A phenylalanine, set beside a histidine in a loop near the C-terminus, marked the binding site on the target, a bacterial dinitrogenase iron-molybdenum cofactor biosynthesis domain-containing protein. The binder was a nanobody. Every structure and binding outcome here was computed rather than measured.

Target sequence: MKVMIPVNDSRENVCVSFGRAPYFLIHNTETGSSEFAVNSAAEAQGGAGIKAAQLVVDKGADALVTVRCGQNAADVFKAAGVVIYRADGPSAAENLKALSEGKLSVLTSFHAGFHGKA

Starting nanobody: EVQLVESGGGVVQPGGSLRLSCAASGFTVVKYDMSWVRQAPGKGPEWVSSIESDDGDTLYADSVKGRFTISRDNSKNTLYLQMNSLRPEDTALYYCARDKIYWSGNSFAVEFDHSSQGTLVTVSS

Backbone model:
């Protein structure tokens, strides 16, 4: 299974911005290998979420681990059969471990509601 | 230099409408989450609405759902708040803000790293 994670400049932490993350971590769960791709969508004047989603699909991802993504990006993933998991903390490595242990929830709300949560 | 300049406040009767504008400079509005916040007399700040970067998904406080609409015009680099069916309890200083979302431990925190000075909206008969 190919898993992609939007990561920040350090490449260690999940980026809270899906479409504007500087890199994607690309992890193969069968081999345990990881690599990084520059996110070309991060420089877009607009529509970075859709462009990043297309990049993830073009890389052949089976799953994405992220904090949020917009509805348009989510529609692209649904059409392509990419499963979206909710990140359970900042560490990309810990999220990959949690995914392998079946501990991550599927992201079903694409608006995180950062301001109004209880 | 990042600047946010709001306008459109005033006095309106209950049931009336106002449209607030927030012109941004020094950054591109579409690339950031943006919010409207209000502060009623004698109260702390209250988040009103946000529009997310790029896709433009919108969020509203329960107290304003169905009455207020956040939007932006990327060609003018400007954020808007359309306020309909105004009530006396909507009386407040309204300001726009640029959101900064970051990890706080294993959860998120939101800060407003830049804010406008605010425009007064008074709803009274």

Residues were numbered sequentially along each chain, not by an antibody scheme. Each round compared one mutation with the incumbent, the best design so far.

## Round 1: position 101

Changing I to T at position 101, in the nanobody's CDR3, was predicted to be harmless. Threonine rested against target V16 and F114 as isoleucine had, suggesting that a smaller branched side chain sufficed in this setting. With no clear gain, the starting design remained the incumbent.

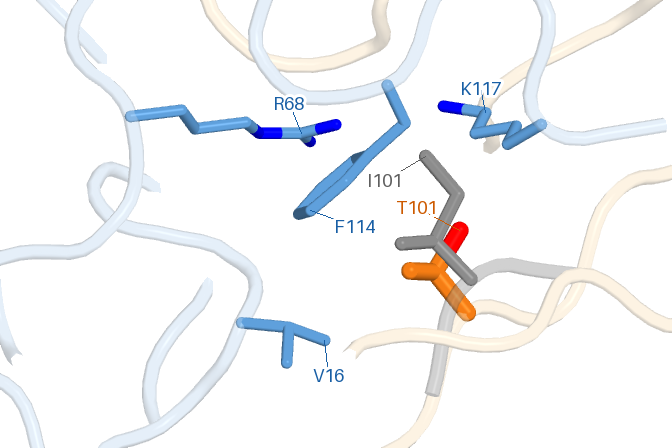
I to T at position 101, with the old side chain gray, the new one orange and target V16, R68, F114 and K117 blue. In every panel, a dashed line is a polar contact in that particular model; a bond that most other predictions lack is treated as absent in the text.

## Round 2: position 108

With F to N at position 108, computed binding fell sharply. This CDR3 phenylalanine had lain against target V16, V67 and F114, whereas the variant could not be placed reliably. A small polar amide probably suited that nonpolar patch poorly, and the mutation was dropped.

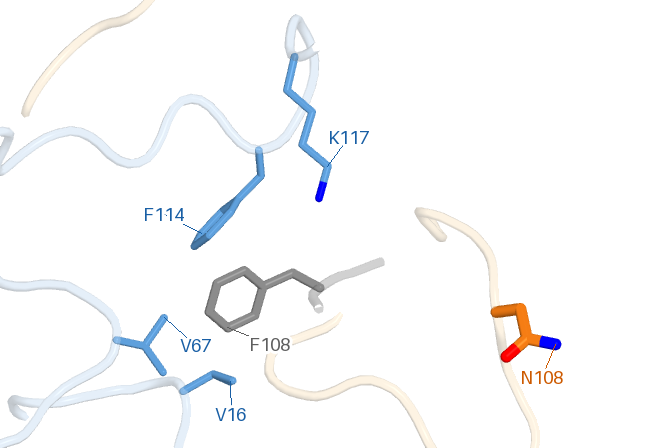
F to N at position 108, overlaid on the incumbent's pose, with target V16, V67 and F114.

## Round 3: position 99

D to G at position 99 was expected to reduce affinity greatly and was set aside. The aspartate, at the base of CDR3, had hydrogen-bonded to target H115. The variant had no convincing binding mode, perhaps because glycine both removed that bond and loosened the loop.

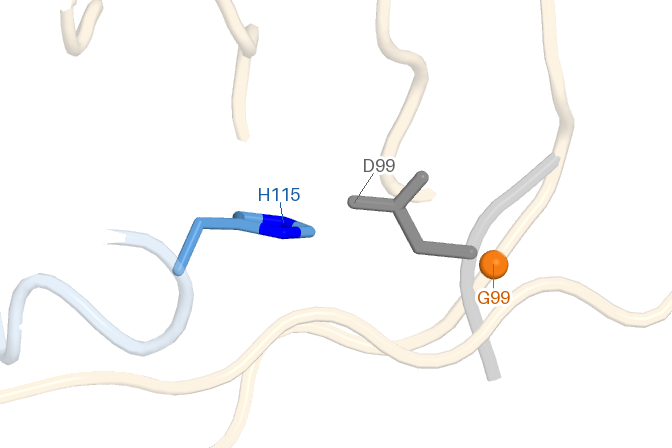
D to G at position 99, overlaid on the incumbent's pose, with target H115.

## Round 4: position 55

In CDR2, D to H at position 55 was expected to hurt, so aspartate stayed. It had only grazed target G49, I50, G70, N72 and A73, and the variant's placement was uncertain. Such light contacts did not explain the loss.

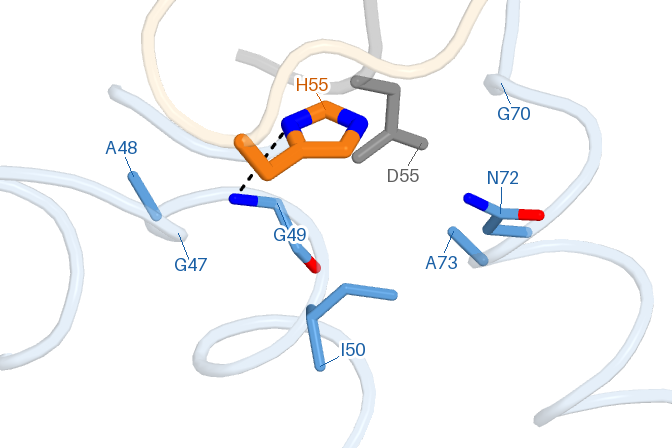
D to H at position 55, near target G49, I50, G70, N72 and A73.

## Round 5: position 101

I to S at position 101 was predicted to be very harmful and was not kept. Isoleucine had touched target V16 and F114, but no dependable complex emerged with serine. Since threonine had been tolerated on the same background, its extra methyl group may have supplied a minimum of nonpolar bulk.

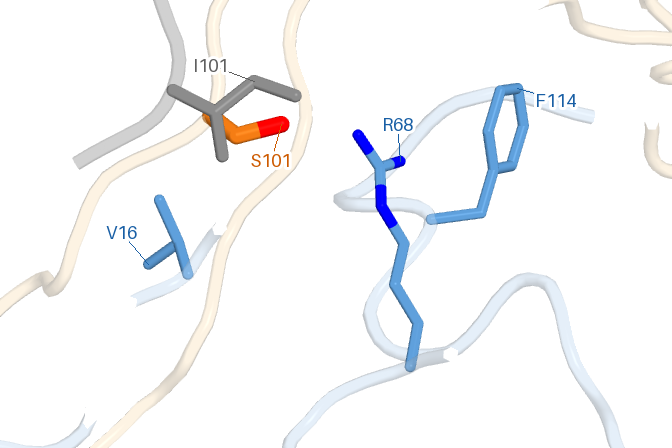
I to S at position 101, with target V16, R68 and F114.

## Round 6: position 54

After D to L at position 54, computed binding went down, and the incumbent stood. The CDR2 aspartate had formed a salt bridge with target R20 and touched A48. The variant found no trustworthy orientation, plausibly because leucine offered neither a charge nor side-chain hydrogen bonds to this polar region.

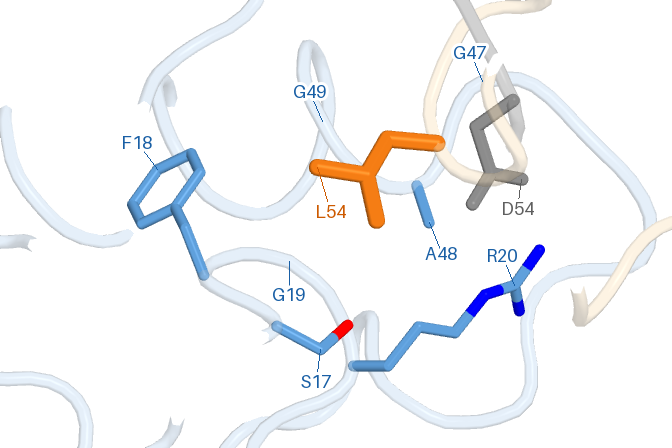
D to L at position 54, among target S17, G19, R20, A48 and G49.

## Round 7: position 103

W to Y at position 103 was expected to hurt badly and was discarded. The CDR3 tryptophan had covered target V14, V16, V67, G89 and P90 while hydrogen-bonding to the V14 backbone. The tyrosine variant could not be positioned with confidence. Its smaller ring and differently placed donor probably could not reproduce that fit.

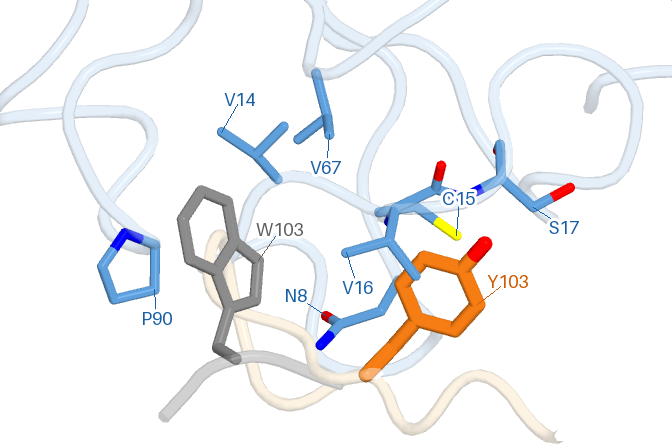
W to Y at position 103, overlaid on the incumbent's pose, with target V14, V16, V67 and P90.

## Round 8: position 31

K to S at position 31, in CDR1, left computed binding essentially unchanged. Lysine had pressed against target R20, bringing like charges together, while serine only brushed it. Binder D54 gained contact with target G19 and G49, but binder S50 lost its hydrogen bond to target H115. These shifts may have cancelled, and lysine stayed.

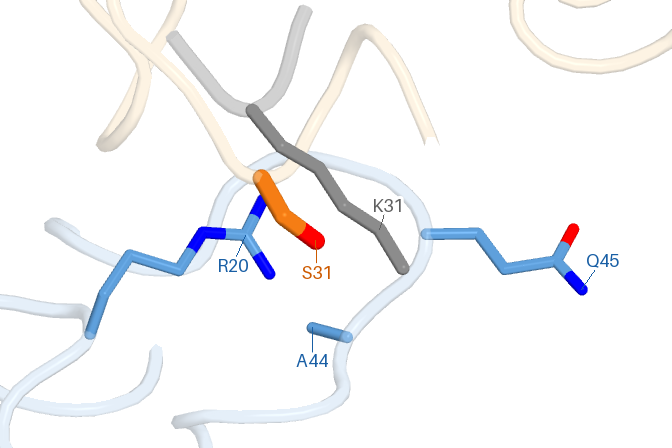
K to S at position 31, beside target R20, A44 and Q45.

## Round 9: position 31

K to E at position 31 was predicted to be neutral and was not adopted. Glutamate removed the like-charge pairing but scarcely reached target R20, forming no salt bridge. Binder D54 again picked up target G19 and G49. With positive, neutral and negative residues faring alike, charge here seemed to matter little.

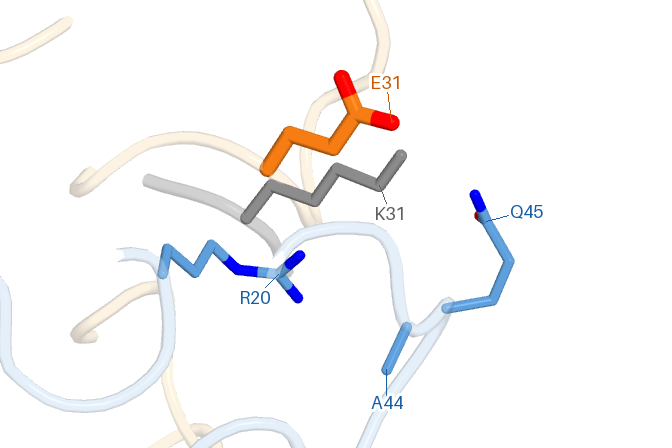
K to E at position 31, beside target R20, A44 and Q45.

## Round 10: position 52

E to Y at position 52, in CDR2, was expected to enhance affinity, and this variant became the incumbent. Tyrosine gave up glutamate's salt bridge with target R68 but still leaned on that residue and also reached F114. Binder D54 gained hydrogen bonds to the backbone of target F18 and G49. Better seating of the loop may have outweighed the lost ion pair.

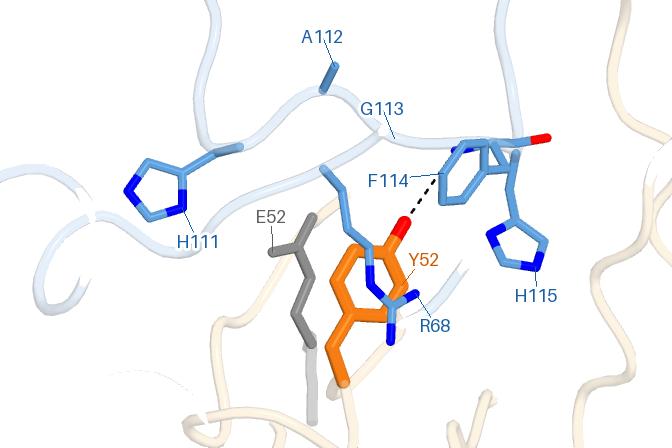
E to Y at position 52, with target R68, A112 and F114.

## Round 11: position 101

I to T at position 101, now alongside binder Y52, was predicted to be harmful. Threonine held no stable contact where isoleucine had met target V16 and F114. Target H115 also lost its hydrogen bond with binder D99 and its packing with binder V110 and F112. The tolerance seen in round 1 apparently depended on the surrounding residues, and isoleucine was retained.

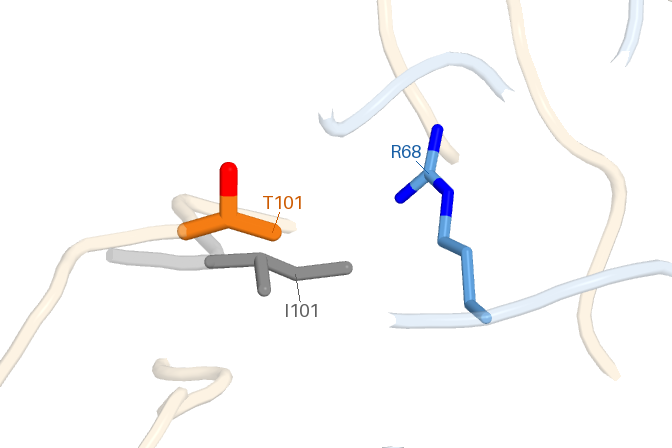
I to T at position 101, with the earlier binder overlaid on the new pose and target R68 shown.

## Round 12: position 108

With F to L at position 108, computed binding went up, and the mutation was carried forward. Leucine kept contact with target V67 and F114 but let go of V16. Binder D55 settled against target G47, and binder D57 regained a hydrogen bond to target H111. Taken with the asparagine result, this suggested a need for hydrophobic character rather than an aromatic ring.

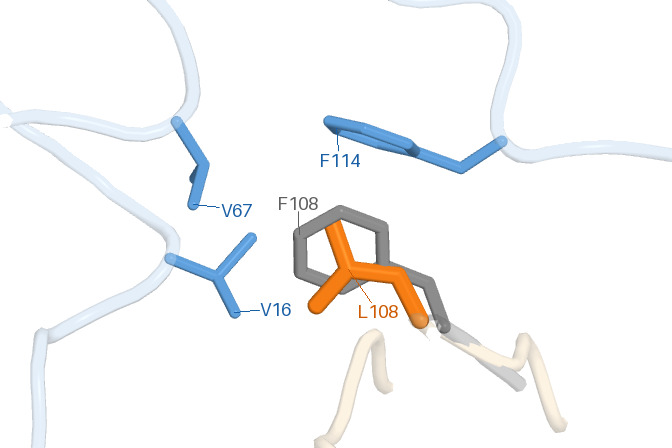
F to L at position 108, with target V16, V67 and F114.

## Round 13: position 52

Y to S at position 52 was predicted to be helpful and gave a new incumbent. Tyrosine had lain against target R68 and F114 and hydrogen-bonded to the A112 backbone, whereas serine made no persistent contact. Binder W103 gained packing with target V16, but binder D54 lost its hydrogen bond to target F18, its contact with G19 and a salt bridge with R68.

The contacts did not readily explain the gain. Because serine outranked tyrosine, which had outranked glutamate, a small uncharged residue may simply have given neighbouring loops room to settle.

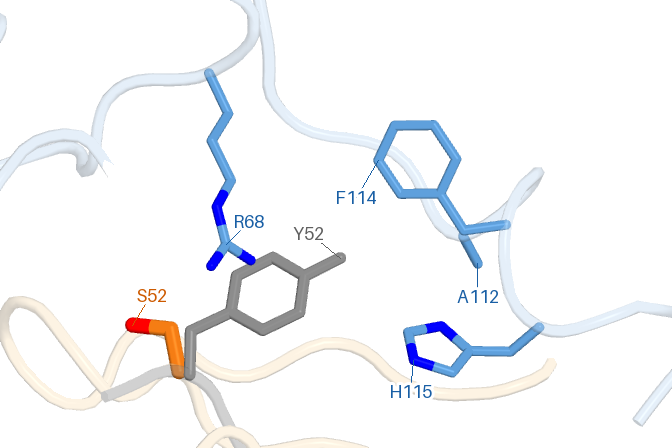
Y to S at position 52, with target R68, A112, F114 and H115.

## Round 14: position 99

D to S at position 99 was expected to reduce affinity and was rejected. Serine touched target F114 but lost aspartate's hydrogen bond and packing with H115. Binder W103 slipped from target V14, and binder L108 from target F114. New contacts from binder S50 to target F114, and from binder S53 and D54 to target R68, apparently did not compensate. As with glycine, losing the histidine bond was a likely cause.

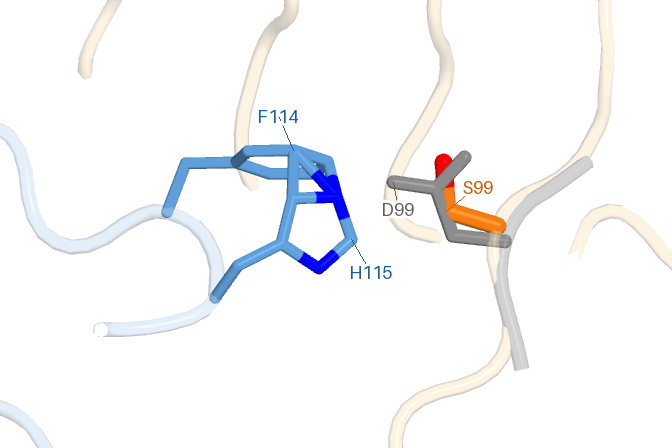
D to S at position 99, next to target F114 and H115.

## Round 15: position 103

W to V at position 103 sent computed binding steeply down, leaving the incumbent in place. No reliable arrangement was found for the variant. Valine was probably too short to span the target surface from V14 to P90, and its side chain could not replace tryptophan's hydrogen bond.

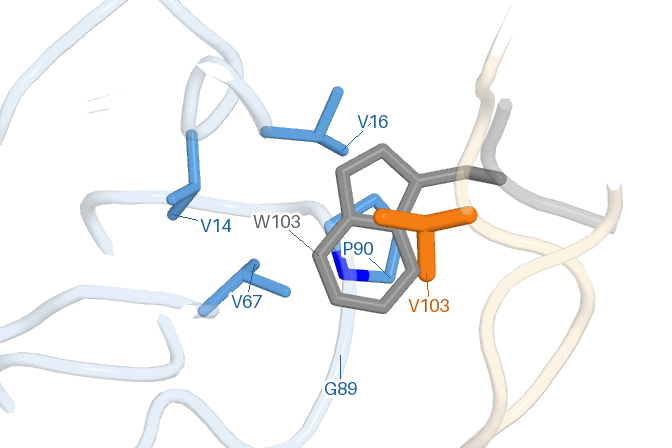
W to V at position 103, with target V14, V16, V67, G89 and P90.

## Round 16: position 103

W to F at position 103 was expected to hurt, so tryptophan remained. Phenylalanine met the same target residues but lacked the hydrogen bond to the V14 backbone. Binder N106 gained contact with target G89, while binder D57 lost target G70. Together with tyrosine and valine, this suggested that both the indole's breadth and its NH mattered.

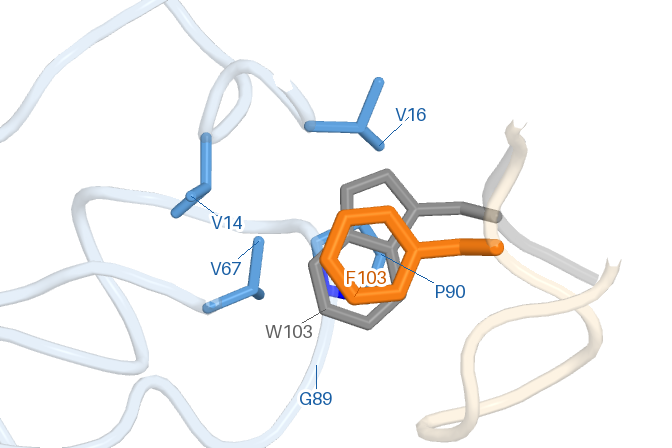
W to F at position 103, with target V14, V16, V67, G89 and P90.

## The resulting design and the target's preferences

Best design overall: EVQLVESGGGVVQPGGSLRLSCAASGFTVVKYDMSWVRQAPGKGPEWVSSISSDDGDTLYADSVKGRFTISRDNSKNTLYLQMNSLRPEDTALYYCARDKIYWSGNSLAVEFDHSSQGTLVTVSS

This design carried E to S at position 52, reached through tyrosine, and F to L at position 108. Its computed binding was far better than the starting design's, and its interface was modelled with moderate confidence.

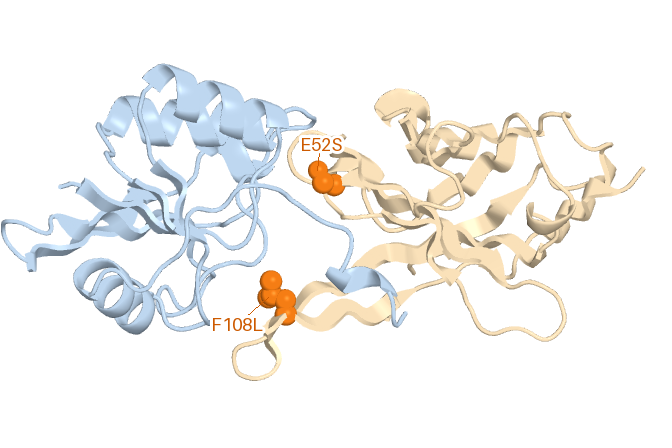
The whole final complex, with the target pale blue, the binder pale orange and the changed side chains, S52 and L108, as orange spheres.

The predictions favored a hydrophobic CDR3 face against target V14, V16, V67 and F114, with tryptophan at binder position 103, isoleucine at 101 and leucine at 108. They also favored aspartate at 99 for target H115, and aspartates at 54 and 55, which in the final model hydrogen-bonded to the target backbone around G19 and G49. Binder position 52 did best small and uncharged, while 31 accepted every residue tried. The changes to avoid were smaller side chains at 103, small polar ones at 101 or 108, and loss of the aspartates at 54, 55 or 99.